Engineer: The target is a phasin domain-containing protein from Cobetia.

Target sequence: MQQDQMFNAFAEQARSFYQPMRKLNSLVLDHMSKVAEFQMDAAKRYADTGFERARAATEVKSVEQLSEFGNRQLEVATELSQQMMDDSLKLAEMGNEMRSQMEQAYSDAGKEATDKASSAASKASSAMADAAKDSTSKPASATSRAKQS

Starting binder: SDEEIRYAKKAIIIRAKSQIRQAIRLLERLLRGGGGDRDSIRDFLEVVREAADDLEAFVNINLGDDRSDDVRDVRRLLRRLRRLIRRLRRRLRR

Modelled complex:
């Protein structure tokens, strides 16, 4: 009977405490997955460009084609530089967004833990005050034990 | 800020240690006395197992490099808790 009440009390506290932990874990894992997917997509884009330019190099057969290849190589270098900068900025934005989300989630979890401890203490004090009003036979001993808990 | 995150992590771990110790005490009482409805005990063991999984994932993901005594204590308590869960589940199968 008392053990069943302790089971229910623990289960309620555990769900309220550990479920936010599950959300924190999912947030981190989701971010890591998004970063990994973005990095893989970028690597594929760079590799595709590299193979395209390598194939174009094997098709140069004249001085005119060499000149055209060289001009295109300069254009590709410029385009790759812009892509790498854009990709770096997007990664920085993703990192800043994760940091902001983590700060909010940890702040919320920390405040919840503190607020629930305070609420439990307030409820215990109120219950003791109500019990003292209802009974006068042994209010001091019961009140002292309840206040200590 | 980085300080707010550090403070929140410490508060979470301290509370988690307290809750794991409470769960261990409850499971040890069940092993000694064996009382209670089997379905209620089975449900309680599932809640405790889920909490342990969530906490272990939290420590691994968020505190994987943390070598503090608090984190080591949590990992030690989790191992003890999982052993108790296994012992109780074996008894419920009889």
């Amino acid at each position: 009977m008392q053990q069943d009440q302790m089971f229910n009390a623990f289960a309620e506290q555990a769900r309220s405490f550990y479920q936010p932990m599950r959300k924190l874990n999912s947030l981190v894992l989701d971010h890591m997955s998004k970063v990994a997917e973005f990095q893989m997509d970028a690597a594929k884009r760079y590799a595709d460009t590299g193979f395209e330019r390598a194939r174009a190099a094997t098709e140069v057969k004249s001085v005119e084609q060499l000149s055209e290849f060289g001009n295109r190589q300069l254009e590709v270098a410029t385009e790759l530089s812009q892509q790498m900068m854009d990709d770096s900025l997007k990664l920085a934005e993703m990192g800043n967004e994760m940091r902001s989300q983590m700060e909010q989630a940890y702040s919320d979890a920390g405040k919840e833990a503190t607020d629930k401890a305070s609420s439990a203490a307030s409820k215990a004090s109120s219950a003791m005050a109500d019990a003292a009003k209802d009974s006068t036979s042994k209010p001091a001993s019961a009140t002292s034990r309840a206040k200590q808990s | 800020s980085d300080e707010e995150i550090r403070y929140a992590k410490k508060a979470i771990i301290i509370r988690a240690k307290s809750q794991i110790r409470q769960a261990i005490r409850l499971l040890e009482r069940l092993l000694r006395g064996g009382g209670g409805d089997r379905d209620s005990i089975r449900d309680f063991l599932e809640v405790v197992r889920e909490a342990a999984d969530d906490l272990e994932a939290f420590v691994n993901i968020n505190l994987g490099d943390d070598r503090s005594d608090d984190v080591r204590d949590v990992r030690r308590l989790l191992r003890r808790l999982r052993r108790l869960i296994r012992r109780l589940r074996r008894r419920l199968r009889r």

Analyst: All structures and binding effects here are computed, and none has been checked by experiment.

Engineer: Binder residues Q22 and A23 both rest against the target's F10. What do Q22→M and A23→W do?

Analyst: Predicted affinity falls, and the variant has no reliable placement on the target. Tryptophan may be too big for alanine's space, though methionine could share the blame. The starting design remains the baseline.

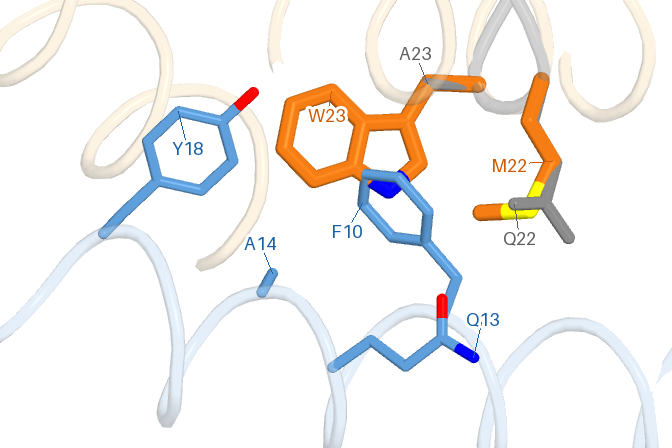
Q22→M and A23→W overlaid on the earlier pose near target F10 and Q13, with old side chains gray, new ones orange and target residues blue. In every panel, a dashed line is a polar contact in that particular model; only those that persist from model to model count as bonds in the text.

Engineer: How about Q19→Y and A51→L? The glutamine touches target F17, and the alanine target Y18.

Analyst: Together they raise predicted affinity and enter the baseline. Y19 spreads over target F10, Q13, A14 and F17 and hydrogen-bonds to Q13's backbone, while L51 reaches both F17 and Y18. The larger side chains probably cover more of this aromatic patch.

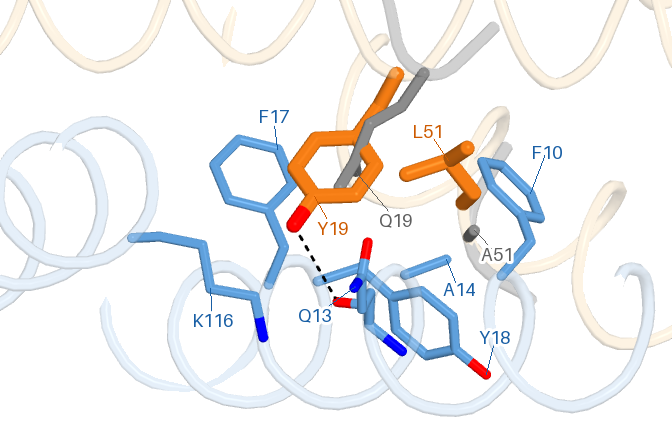
Q19→Y and A51→L with target F10, Q13, A14, F17 and Y18.

Engineer: Take A11→H, Q22→D, A57→D and F58→N. On the target, A11 grazes G110, A113 and T114, Q22 meets F10, A57 brushes N25, and F58 lies against M21, L24 and Y106.

Analyst: Predicted affinity falls sharply, with no dependable pose, so none is kept. Losing F58's hydrophobic ring is a plausible cause, as is placing a charge beside target F10.

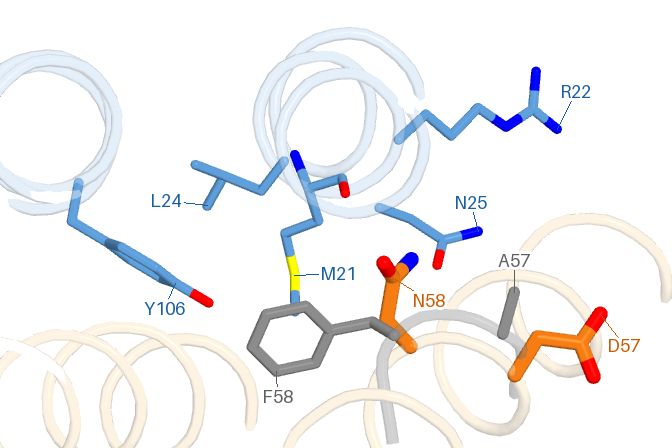
F58→N and A57→D near target M21, L24, N25 and Y106.

Engineer: What about I12→T, S40→V, E50→N and I61→L? I12 contacts target M21, Y106 and A109, and S40 has no stable partner. E50 hydrogen-bonds to target Y18 and pairs with R22, while I61 sits on N25, V28 and L29.

Analyst: Predicted affinity rises, and all four carry forward. T12 now touches target F17, V40 gains D4 and N8, N50 keeps the Y18 bond without the salt bridge, and L61 has the same neighbors. Binder D43 also pairs with target R15. The added contact along the second helix may help, but no single mutation can be credited.

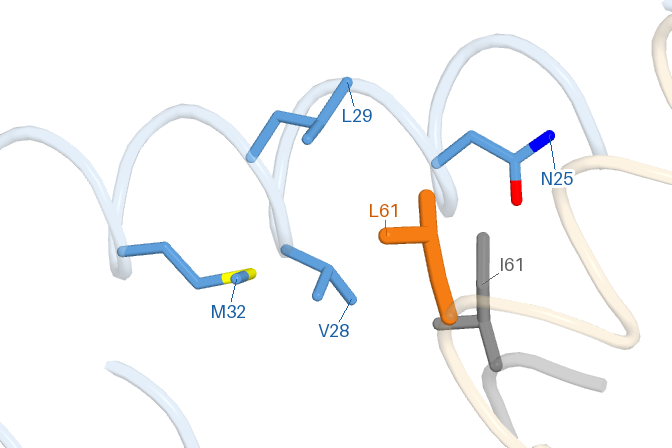
I61→L beside target N25, V28, L29 and M32.

Engineer: In the first helix, A8 touches target Y106, while K9 only skims it and M102. What comes of A8→L and K9→N?

Analyst: The pair lifts predicted affinity and joins the baseline. L8 rests on Y106, and both N9 and the unchanged T12 now hydrogen-bond to it. That likely suits tyrosine, which offers a ring to cover and a hydroxyl to bond with.

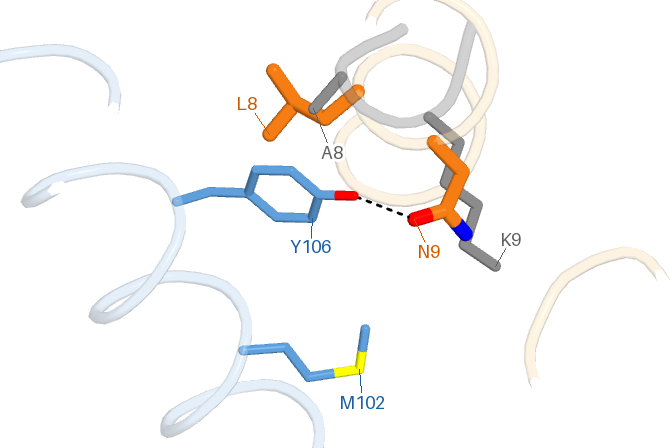
K9→N and A8→L near target M102 and Y106.

Engineer: And A23→M with D37→H? A23 sits against target F10. D37, in a loop, makes a backbone hydrogen bond with target D4, despite their like charges.

Analyst: Predicted affinity goes down, so the baseline stands. H37 hydrogen-bonds to target Q3 and D4, but M23 hardly reaches F10, and binder Q22 and L26 lose F10 and M6 respectively. As with tryptophan, bulk at position 23 may push the helix away.

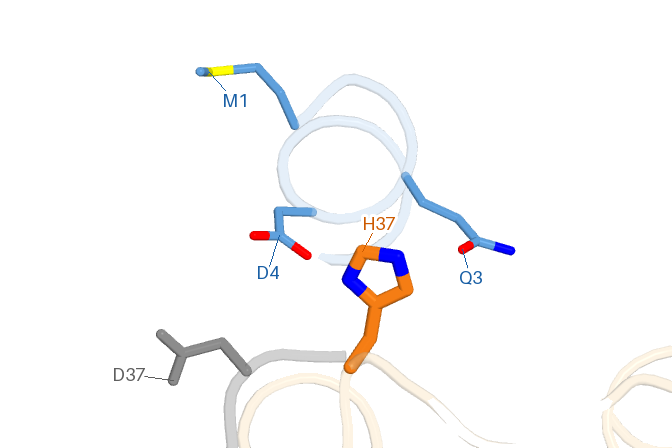
D37→H near target M1, Q3 and D4.

Engineer: Consider T12→R, R15→E, Q22→T and N50→E. Binder T12 and R15 touch target F17, with T12 also bonded to Y106. Q22 meets F10, and N50 bonds to Y18.

Analyst: These are set aside, as predicted affinity falls. R12 bonds to target F17's backbone and touches M21, E15 and T22 keep their neighbors, and E50 merely grazes target R22. Giving up the bonds to Y106 and Y18 may be the cost.

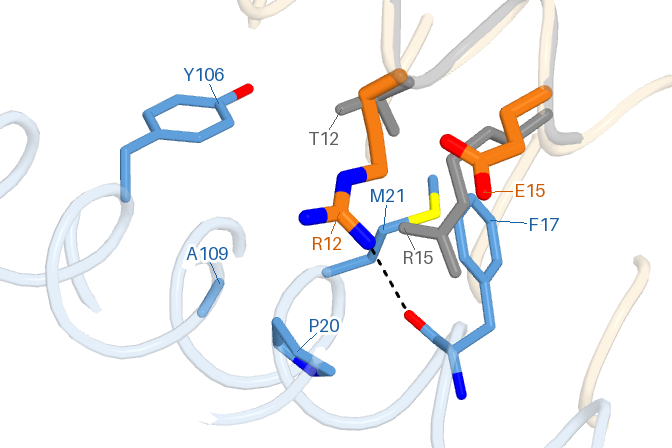
T12→R and R15→E near target F17, M21 and Y106.

Engineer: N9 hydrogen-bonds to target Y106, and L30 leans on target F7. How do N9→F and L30→V fare?

Analyst: There is a large fall in predicted affinity, and neither stays. The binder shifts, and F9 finds no lasting partner, although V30 still touches F7. Phenylalanine cannot replace asparagine's hydrogen bond, which may contribute.

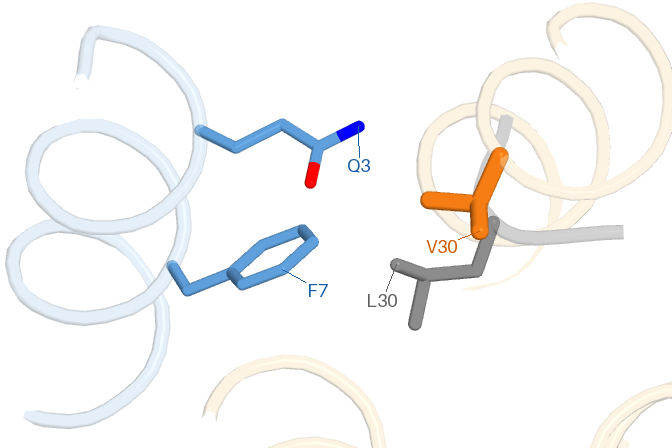
L30→V beside target Q3 and F7.

Engineer: Suppose L8→A, N9→K, N50→E and L61→I restore the starting residues. At present L8 and N9 engage target Y106, N50 bonds to Y18, and L61 covers N25, V28 and L29.

Analyst: Predicted affinity falls steeply, so the baseline holds. A8 still touches Y106, but neither K9 nor T12 bonds to it. I61 keeps its neighbors, and E50 bonds to Y18 and regains the salt bridge with target R22. The weakened hold on Y106 seems the likeliest explanation.

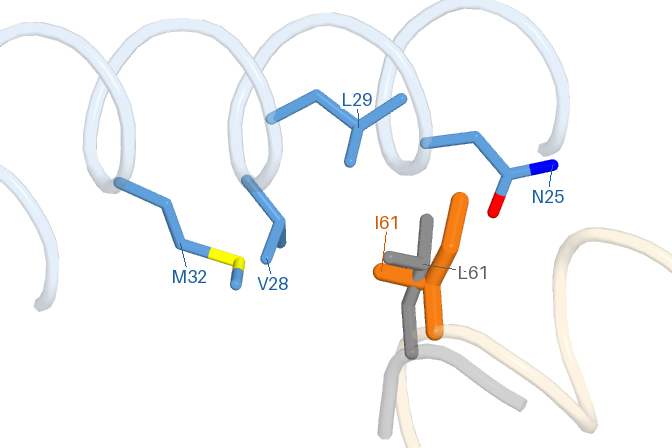
L61→I beside target N25, V28, L29 and M32.

Engineer: What happens with D54→L and N62→V? D54 touches target Y18, forms a salt bridge with R22 and has a backbone hydrogen bond with N25. N62 lightly brushes N25, V28 and M102.

Analyst: Both are dropped, since predicted affinity plunges and no trustworthy pose emerges. Leucine cannot pair with target R22, which makes D54→L the stronger suspect, though it is not isolated.

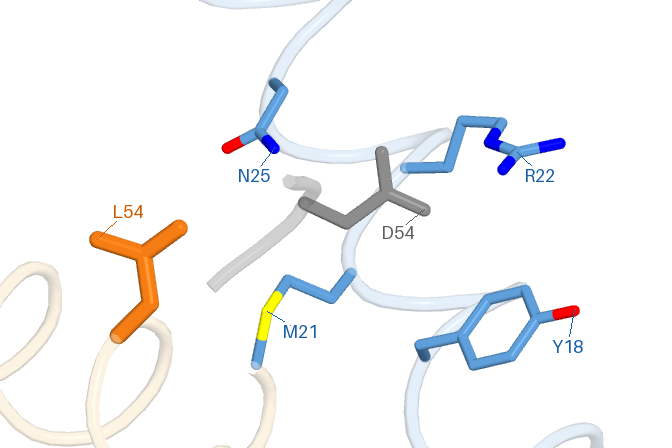
D54→L overlaid on the earlier pose near target Y18, R22 and N25.

Engineer: How about D37→E and F58→L? D37 has its backbone bond with target D4, while F58 contacts target M21 and has a backbone bond with N25.

Analyst: Predicted affinity is lower, leaving the baseline unchanged. E37 keeps the D4 bond and L58 still meets M21, but the N25 bond disappears, as does T12's bond to target Y106. Leucine may fill this space less well than a ring.

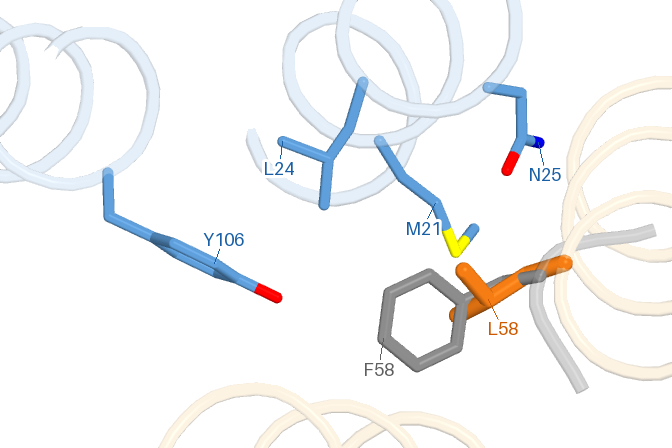
F58→L near target M21, L24, N25 and Y106.

Engineer: Take N9→L, L26→A, V47→I and L61→A. On the target, N9 bonds to Y106, L26 covers M6, F7 and F10, V47 meets A11 and Y18, and L61 spans N25, V28 and L29.

Analyst: A steep fall in predicted affinity rules the set out, and its placement is uncertain. The alanines probably strip hydrophobic contact from two distant patches, while L9 cannot make asparagine's bond.

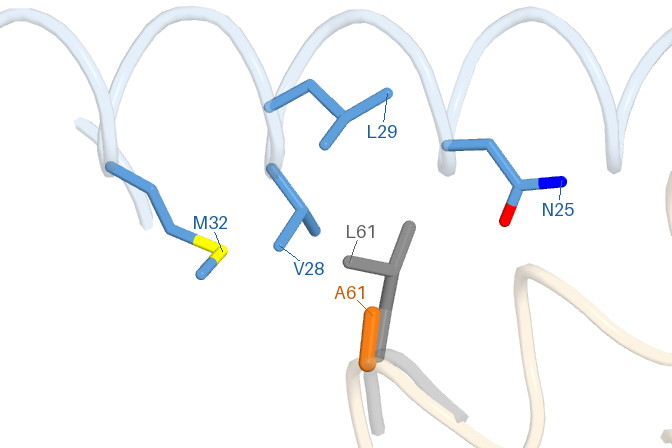
L61→A overlaid on the earlier pose near target N25, V28 and L29.

Engineer: A16 touches target F17, and N50 hydrogen-bonds to target Y18. What do A16→V and N50→Y bring?

Analyst: Predicted affinity falls a long way, and neither is retained. V16 and Y50 keep those neighbors, but the Y18 bond is gone, along with contacts to target D4, M6 and A14. Extra bulk may unsettle the fit, though the contacts don't fully explain so large a drop.

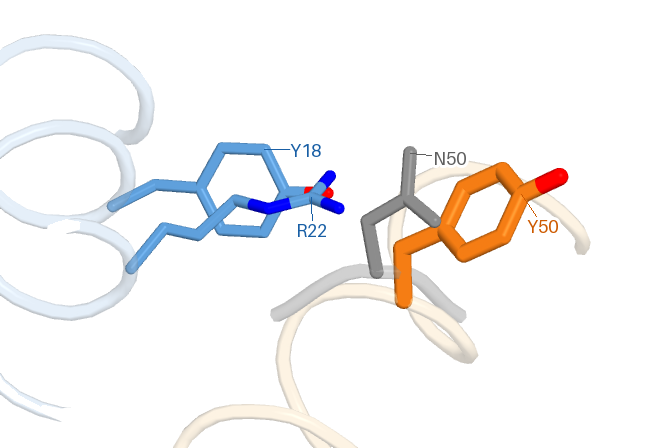
N50→Y near target Y18 and R22.

Engineer: And V40→I with D43→L? V40 lies against target D4 and N8, and D43 forms a salt bridge with target R15.

Analyst: The baseline stays, because predicted affinity falls. I40 trades N8 for F7, L43 has no consistent partner, and binder D37 loses its bond to D4. Removing the charge opposite target R15 plausibly contributes.

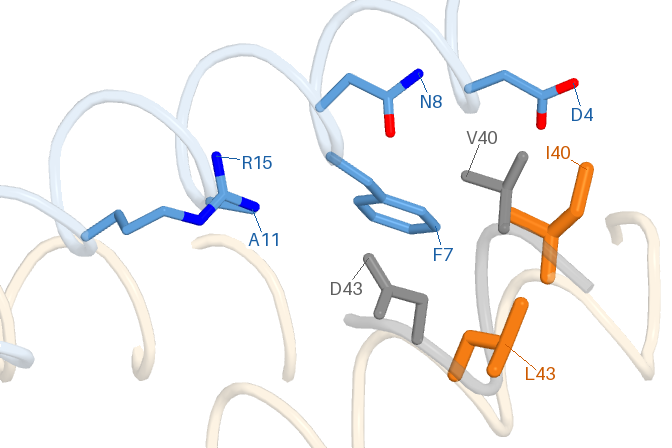
V40→I and D43→L near target D4, F7, N8 and R15.

Engineer: What about L8→F, N9→K, R29→Y and D37→S? L8 and N9 engage target Y106, R29 touches M6, and D37 has its backbone bond with D4.

Analyst: Predicted affinity falls, so these are left out. F8 reaches target L24, Y106, A109 and G110, Y29 spans Q3, M6 and F7, and S37 bonds to D4. K9 touches Y106 without a hydrogen bond, and binder D2 loses target R99. Broader contact apparently fails to offset those losses.

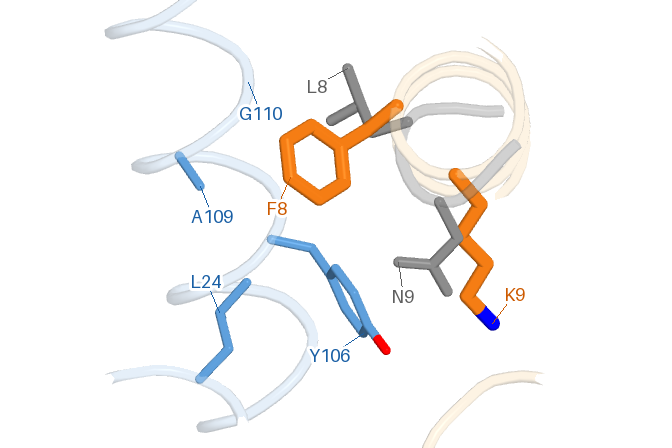
L8→F and N9→K near target L24, Y106, A109 and G110, with the old binder overlaid on the new pose.

Engineer: Which design is best overall?

Analyst: The one carrying A8→L, K9→N, I12→T, Q19→Y, S40→V, E50→N, A51→L and I61→L. Its predicted affinity is far above the start's, and its interface is modeled with confidence.

Final binder: SDEEIRYLNKATIIRAKSYIRQAIRLLERLLRGGGGDRDVIRDFLEVVRNLADDLEAFVNLNLGDDRSDDVRDVRRLLRRLRRLIRRLRRRLRR

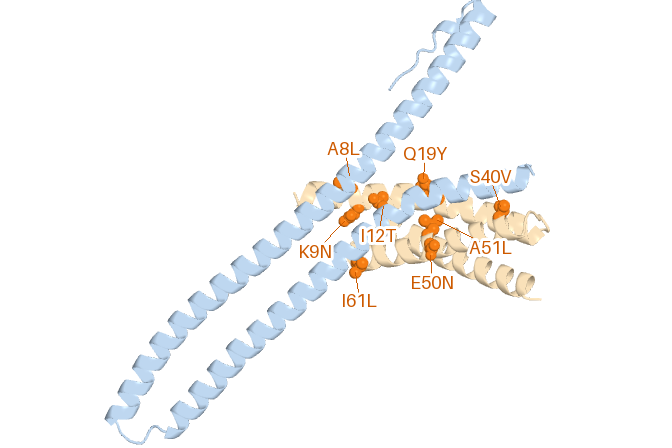
The whole final complex, with the target pale blue, the binder pale orange and side chains that differ from the start as orange spheres.

Engineer: So what does this target want from a binder?

Analyst: The predictions favor two helices laying hydrophobic side chains along its exposed helical face. Binder L26, L30, I41 and F44 cover the target patch of M6, F7 and F10. Y19 and L51 cover the area around target F17 and Y18, F58 meets M21, and L61 meets V28 and L29.

They also favor well-placed polar partners: binder N9 and T12, beside L8, for target Y106, and N50 for target Y18. Binder aspartates at 43 and 54 pair with target R15 and R22.

Mutations always came in groups, so each preference is an inference. Still, the predictions argue against enlarging binder A16 or A23, shrinking L26, F58 or L61, replacing N9, or swapping those aspartates for hydrophobic residues.